# Nanobody variants against a Planctomycetota anti-sigma factor antagonist

Target, an anti-sigma factor antagonist from Planctomycetota: MSGLQCQVRRHDKGFVARLAGTFGSAEAGTLDQELVPALGAAPGRVILDLSGLEMLGSAGVGAMLKLRRKVDEAGGKLVLADVPENIMKILEFSELHRVFTTAMSVDSAMHD

Starting nanobody, numbered sequentially along the chain: EVQLVESGGGLVQAGGSLRLSCVASGITIEDSLLAWYRQPPGNERDWVATILDDDEFYADSVKGRFTVSRDNAKNTLYLQMNSLEPEDTATYYCWDFEYDIWGQGTLVTVSS

Here is the predicted structure of the unmutated complex.
């Protein structure tokens, strides 16, 4: 019934999680359930591939901020990659585009 | 029926303080992404502050002087404005991201 799919894969500098669908109240726990357990104690670079994300609500923003805090506290870095225009406008309107680190693509987010 | 109503504006001397309130009705503001904006005379609305859960974000021009907060029991968003300057003169609006609604605004005039 969840409207958010979260596909996690390991890469040499950390993790990539591809998010697709809707990220609202019903999906608020998805990152804690499907991504956070995979990260371990030293997650490194955690990249959220947002290319398939269709909708982002307050609960989704909150979940991403909590993930950012967890990753930062573990010495890693959260990067939002491939952010669709409609989602980027949401972040810009709330001025959260200045809070999140963004990248044009997953490949560029991996680049050190 | 769904409304945000700002209050607390008025005329204040430079260096003074004001506390703005935004009371919500028809919706619950707990867990919502909420923001304050301001519109200086003859200009566009500028972002002031955002609150979501325990996270607070501020425009550079107000950092250290303004504090956003909420009281979920009163269903009310606040903006504490200290060390006011003439440049802070504007109509202040609250905004709820989830419902994409604005209040009517409350005018703050800071005289030198």

All structures and binding outcomes were predicted by computer, and none was measured.

## CDR1 and CDR3 around target Ser58

The first variant, p.Leu33Phe + p.Phe97Trp, changed two binder loops. Leu33 had touched target Val61 and Ser94 and made a backbone hydrogen bond to Ser58, while Phe97 had rested against target Leu56, Gly57, Ser58 and Ile90. Predicted affinity was lower, and the starting design remained the parent sequence. The variant could not be placed reliably on the target. Either larger side chain may have crowded the site.

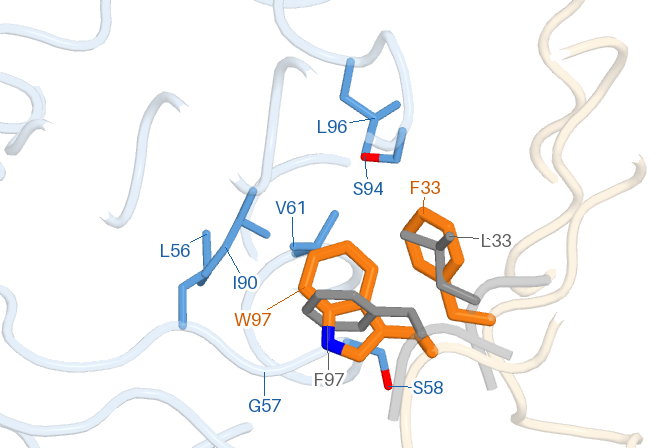
The swaps p.Leu33Phe + p.Phe97Trp, with old side chains in gray, new ones in orange and target residues, including Ser58, Val61 and Ile90, in blue. The close-ups each come from a single predicted structure, whose polar contacts are dashed; the text counts only contacts that most of the models share.

The swap p.Glu98Lys reversed the charge of a CDR3 residue that had hydrogen-bonded to both the backbone and side chain of target Ser58. It gave much lower predicted affinity, with no dependable binding geometry. A lysine side chain cannot accept hydrogen bonds, so it probably could not replace the carboxylate.

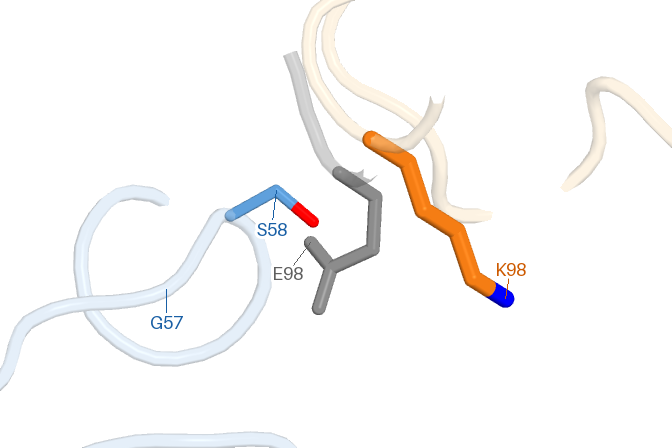
Binder swap p.Glu98Lys beside target Gly57 and Ser58.

## CDR2 along the target helix

In p.Phe57Ile, the binder gave up an aromatic ring that had lain against target Leu65, Leu96 and Val99. Predicted affinity came out lower. The new contacts were uncertain, but the smaller, branched isoleucine may have covered this hydrophobic patch less fully.

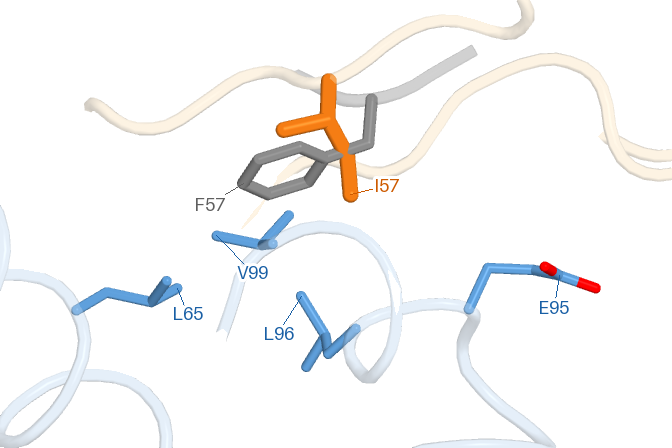
Binder swap p.Phe57Ile with target Leu65, Leu96 and Val99.

The variant p.Asp55Gln neutralized a binder residue that had touched target Leu65 and formed a salt bridge with Arg69. The result was lower predicted affinity and an uncertain placement. Glutamine presumably gave up the charge pairing without adding enough packing in return.

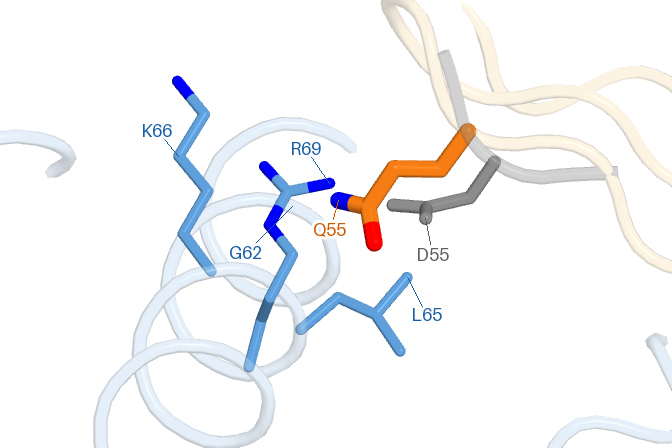
Binder swap p.Asp55Gln near target Leu65, Lys66 and Arg69.

With p.Leu52Asp, a carboxylate replaced the binder leucine that had contacted target Val61 and Gly62. Predicted affinity was far lower, and the parent sequence was still the starting design. No trustworthy complex emerged, though burying a charge against this nonpolar stretch of helix would be expected to be costly.

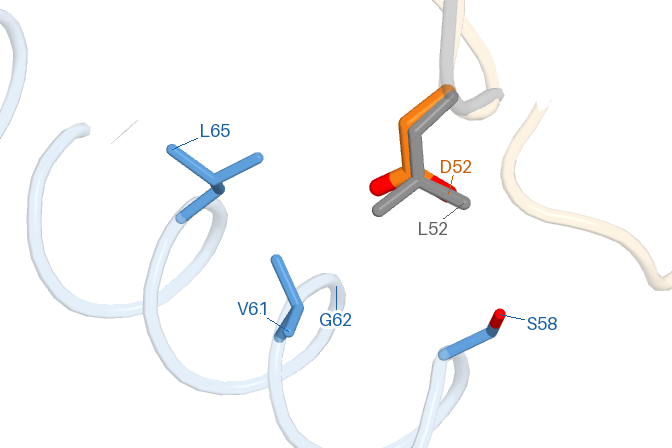
The p.Leu52Asp variant laid onto the parent sequence's pose, with target Val61 and Gly62.

## CDR3 contacts and the edge of CDR2

The swap p.Glu98Asp shortened the acidic binder side chain that had hydrogen-bonded to target Ser58. Predicted affinity was higher, and this variant became the parent sequence. Asp98 kept the hydrogen bonds and also packed against the serine. Binder Phe97 gained contact with target Val61, while binder Leu33 lost target Ser94. The shorter side chain may have drawn CDR3 into a closer fit.

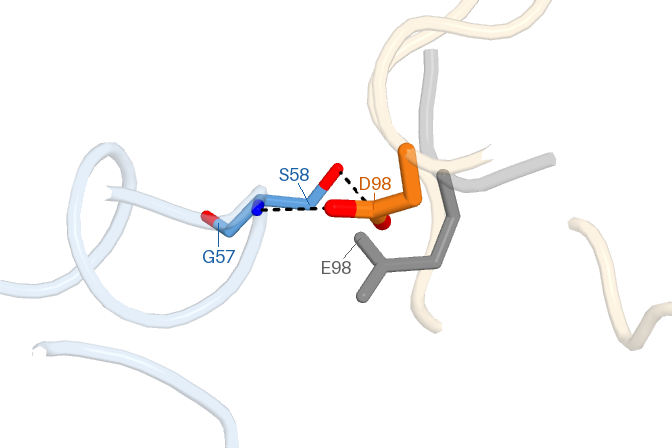
Binder swap p.Glu98Asp beside target Gly57 and Ser58.

Next, p.Phe97Met replaced the binder ring that now touched target Gly57, Ser58, Val61, Ile90 and Ser94. The variant had higher predicted affinity and was carried forward. Met97 kept these contacts except for target Ser94, which binder Leu33 regained. A flexible, unbranched chain probably followed this surface better than a rigid ring.

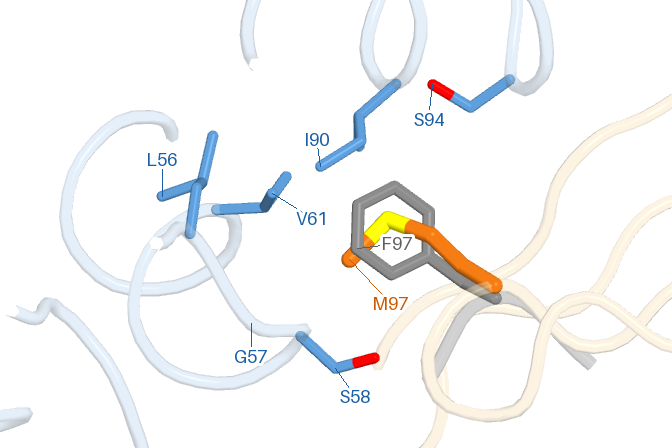
Binder swap p.Phe97Met among target Gly57, Ser58, Val61 and Ile90.

In p.Asp54Glu, a CDR2 residue with no consistent target contact was lengthened. Predicted affinity was essentially unchanged, so the parent sequence kept Asp54. Glu54 formed a salt bridge with target Arg69, but such a pair may add little where water competes for both charges.

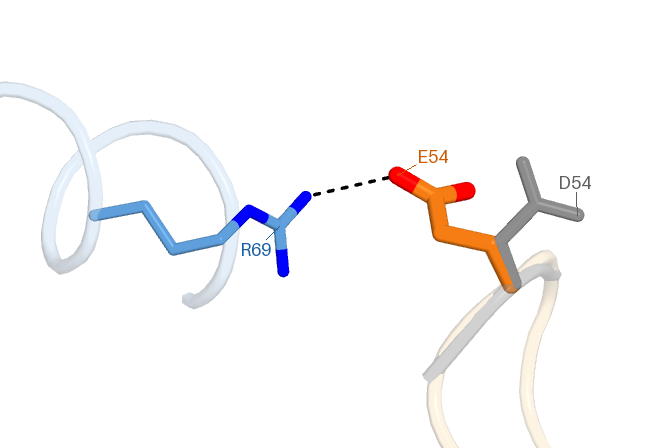
Binder swap p.Asp54Glu with target Arg69.

The variant p.Trp95Val removed the CDR3 indole that had rested on target Phe93 and Ser94. Much lower predicted affinity followed, and the binding geometry was unresolved. Valine was probably too short to replace the broad aromatic surface offered to target Phe93.

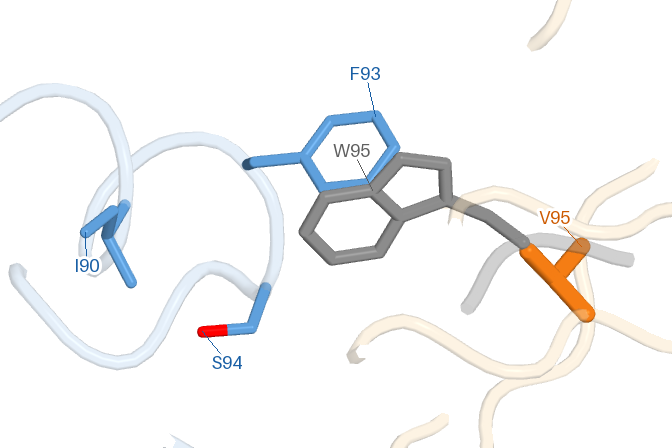
Binder swap p.Trp95Val facing target Ile90, Phe93 and Ser94.

## CDR1 and the nonpolar center

The pair p.Asp31Ser + p.Ser32Trp altered two CDR1 residues that had only grazed target Ser58. Predicted affinity was lower than for the parent sequence. Binder Ser31 gained a backbone hydrogen bond to that serine, but binder Leu33 lost its own, and Trp32 made little contact. Binder Phe57 also lost target Leu65, while binder Met97 gained target Leu56. The swaps may have shifted the loop without burying the new ring.

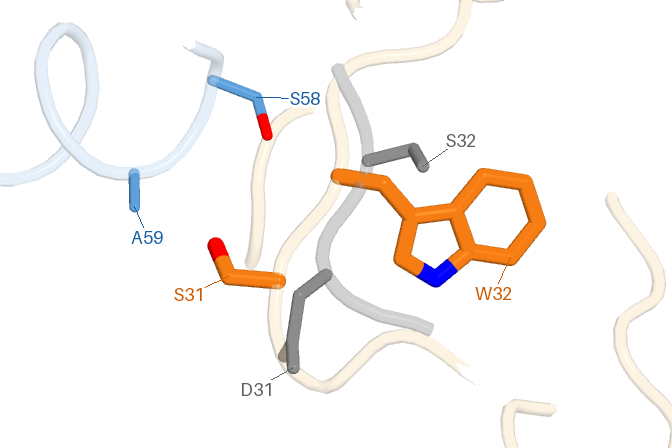
Binder swaps p.Asp31Ser + p.Ser32Trp near target Ser58 and Ala59.

In p.Phe57Lys + p.Met97Leu, the outgoing phenylalanine had covered target Leu65, Leu96 and Val99, and the methionine had met target Gly57, Ser58, Val61 and Ile90. This combination had far lower predicted affinity. Lys57 retained only target Val99, and Leu97 only target Ile90. A charge on a hydrophobic patch and a shorter, branched chain could each have contributed.

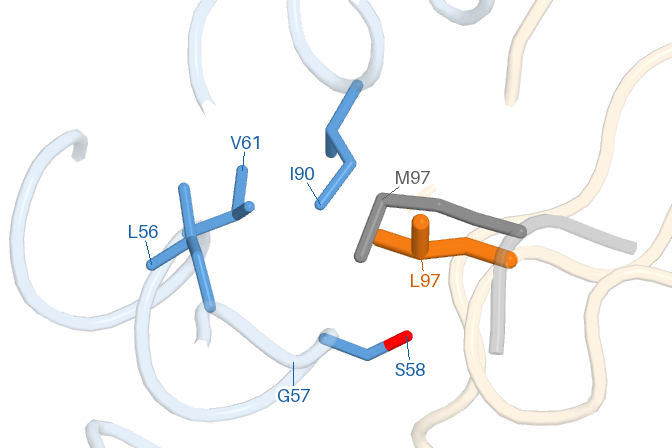
The p.Met97Leu swap with target Gly57, Ser58, Val61 and Ile90.

The variant p.Leu33Met + p.Asp100Gly changed binder Leu33, which had bonded through its backbone to target Ser58 and touched Ser94, and CDR3 Asp100, which had no stable partner. Predicted affinity proved lower. Met33 kept those contacts and added target Leu96, and Gly100 stayed clear, but binder Thr50 lost its hydrogen bond to the target Ser94 backbone. Methionine may have disturbed the local fit, or glycine may have loosened CDR3.

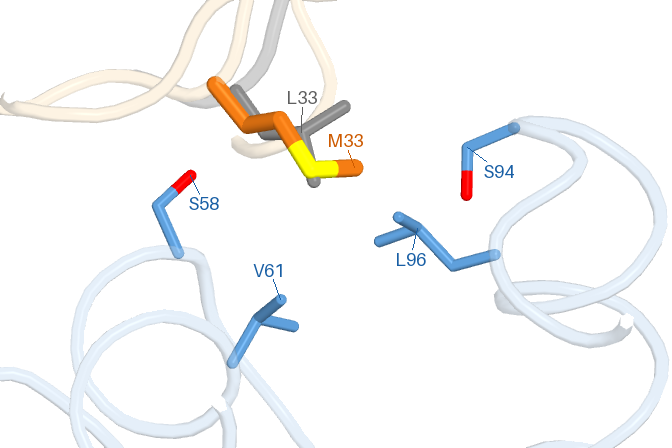
The p.Leu33Met swap with target Ser58, Ser94 and Leu96.

The swap p.Met97Thr placed a small polar residue where the binder's methionine had spanned target Gly57, Ser58, Val61 and Ile90. It yielded lower predicted affinity. Thr97 merely brushed target Ser58 and Ile90, suggesting that it lacked the necessary reach. New packing of binder Leu33 against target Ser58 and Leu96 apparently did not compensate.

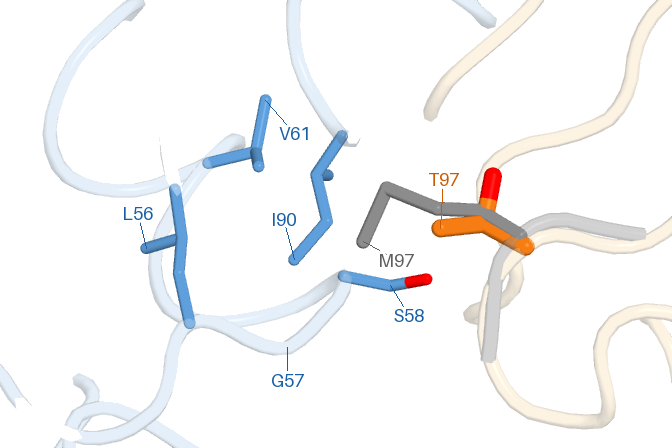
Binder swap p.Met97Thr near target Ser58, Val61 and Ile90.

With p.Leu33Tyr + p.Asp100Arg, the binder leucine at target Ser58 and Ser94 was again changed alongside the unengaged aspartate. Predicted affinity was lower. Tyr33 kept the backbone bond, touched target Ser58, Val61, Ser94 and Leu96, and hydrogen-bonded to the Ser94 backbone, while binder Thr50 lost its bond there. Arg100 scarcely reached target Ile90. Tyrosine may have displaced a useful interaction, although its effect could not be separated from the charge reversal.

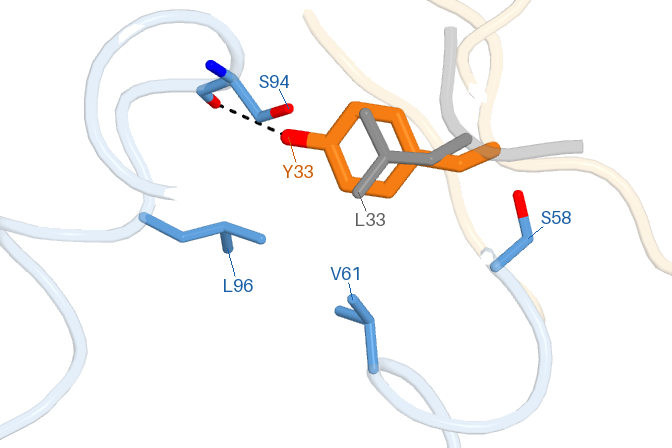
The p.Leu33Tyr swap with target Ser58, Val61, Ser94 and Leu96.

The framework swap p.Thr50Leu replaced the binder threonine that had hydrogen-bonded to the backbone of target Ser94. Predicted affinity stayed about level, and the parent sequence kept Thr50. Leu50 packed against target Ser94 and Leu96, while binder Leu33 and Trp95 lost contact with that serine. The new nonpolar packing seemed to roughly offset the losses.

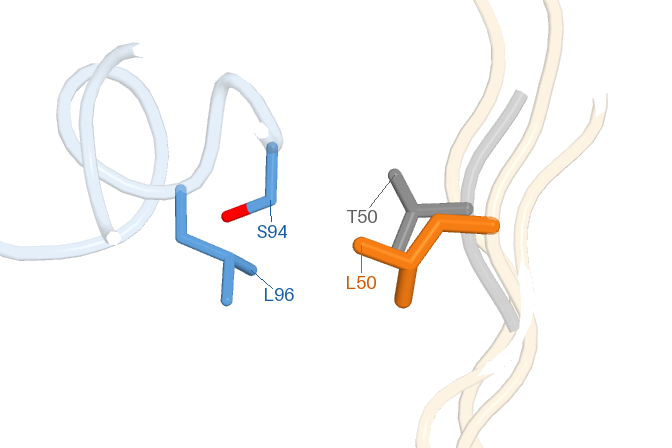
Binder swap p.Thr50Leu beside target Ser94 and Leu96.

## The target surface from Gly57 to Arg69

The CDR2 variant p.Leu52Ile + p.Asp55Phe changed a leucine that had touched target Ser58, Val61 and Gly62, and an aspartate that had touched target Leu65 and paired with Arg69. Predicted affinity was higher, and both swaps entered the parent sequence. Ile52 contacted only target Ser58, whereas Phe55 lay across target Leu65, Lys66 and Arg69. Binder Asp53 now packed and formed a salt bridge with target Lys66, and binder Asp54 paired with target Arg69. The ring plausibly covered the nonpolar stems of these basic residues while its neighbors met their charges, but neither swap was tested alone.

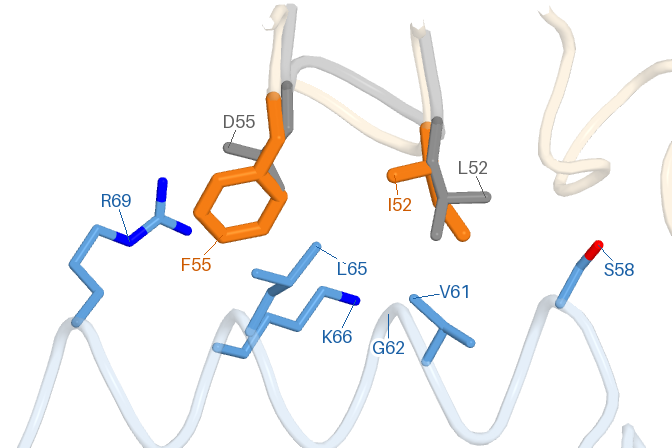
Binder swaps p.Leu52Ile + p.Asp55Phe along target Ser58, Val61, Leu65, Lys66 and Arg69.

In p.Asp53Phe, a ring replaced the binder carboxylate paired with target Lys66. There was no appreciable change in predicted affinity, and Asp53 was retained. Phe53 rested against target Gly62 and Lys66, apparently trading the salt bridge for packing of similar value.

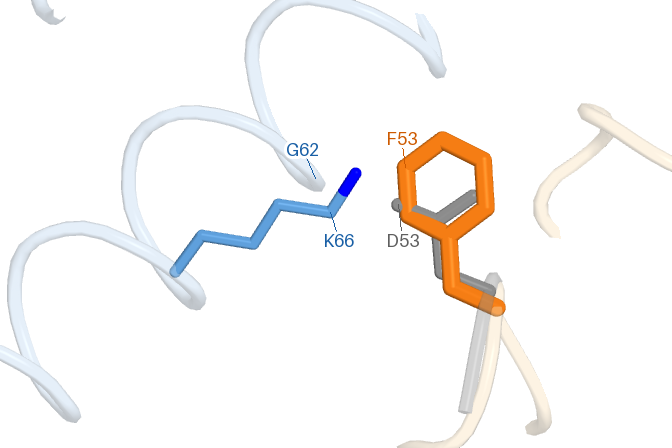
Binder swap p.Asp53Phe with target Gly62 and Lys66.

The swap p.Met97Asp introduced a charge where the binder's methionine had contacted target Gly57, Val61 and Ile90. Predicted affinity was much lower. Asp97 made only glancing contact with target Ser58 and Ile90, and was probably both too short and too polar for this site.

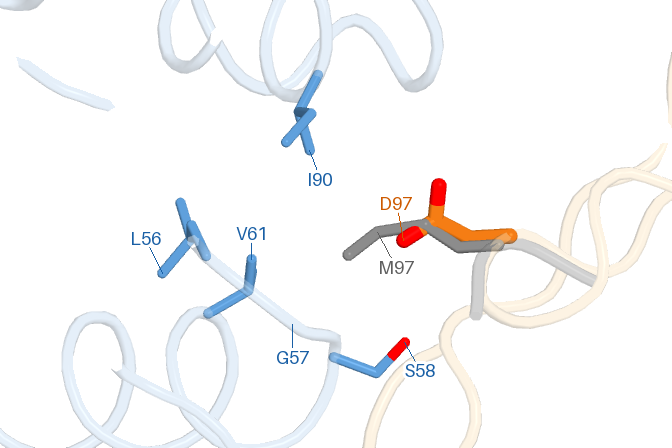
Binder swap p.Met97Asp near target Gly57, Ser58, Val61 and Ile90.

The variant p.Asp54Glu + p.Asp100Asn altered binder Asp54, now paired with target Arg69, and binder Asp100, which had no lasting contact. Predicted affinity was about the same, so neither swap was kept. Glu54 preserved the salt bridge and added packing against the arginine, while Asn100 remained unengaged. These conservative swaps seemed to leave the important chemistry intact.

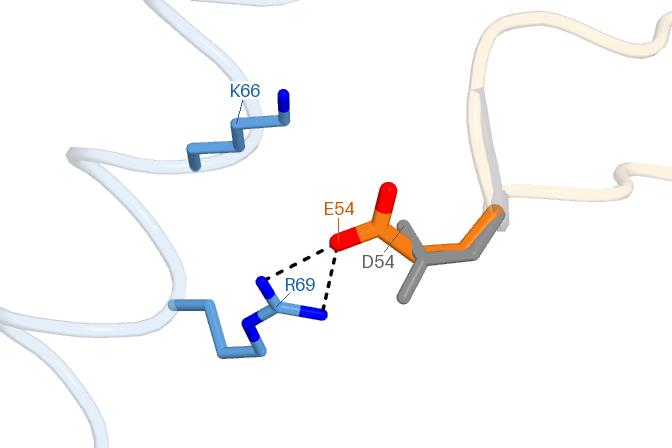
The p.Asp54Glu swap with target Lys66 and Arg69.

## The whole interface

The best design carried p.Leu52Ile + p.Asp55Phe + p.Phe97Met + p.Glu98Asp. Its predicted affinity was far higher than that of the starting nanobody, and its interface was modelled with confidence.

Final sequence: EVQLVESGGGLVQAGGSLRLSCVASGITIEDSLLAWYRQPPGNERDWVATIIDDFEFYADSVKGRFTVSRDNAKNTLYLQMNSLEPEDTATYYCWDMDYDIWGQGTLVTVSS

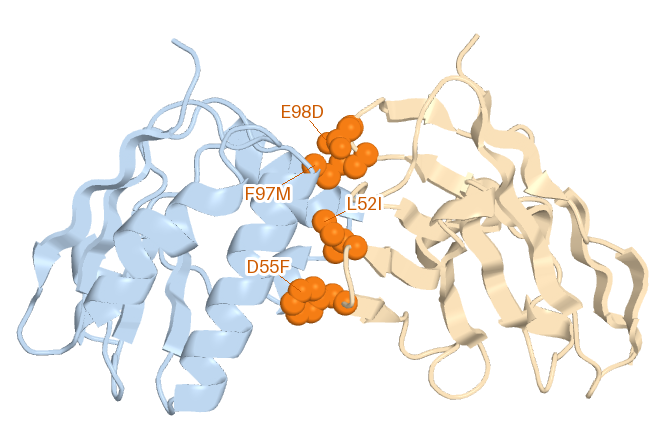
The final complex, with the target in pale blue, the binder in pale orange and side chains that differ from the start as orange spheres.

Around target Ser58, the predictions favored a short hydrogen-bond acceptor, aspartate, at binder position 98, and a long, flexible, nonpolar methionine at 97 reaching target Val61 and Ile90. They favored aromatic rings at binder Trp95, against target Phe93, and binder Phe57, over target Leu65, Leu96 and Val99. Along the helix, the preferred binder combination was an aliphatic residue at 52 and phenylalanine at 55, with acidic neighbors facing target Lys66 and Arg69.

Binder positions 50 and 53 tolerated hydrophobic replacements, and 54 accepted either acid. Framework Tyr37, Trp47 and Trp102 completed the interface at target Phe93 and Glu95 but were never varied.

The predictions disfavored aspartate at binder positions 52 and 97, lysine at 98, glutamine at 55, threonine at 97 and loss of the ring at 57 or 95. Every replacement of binder Leu33 also came with lower predicted affinity, even when it added contacts, although each was accompanied by a second swap.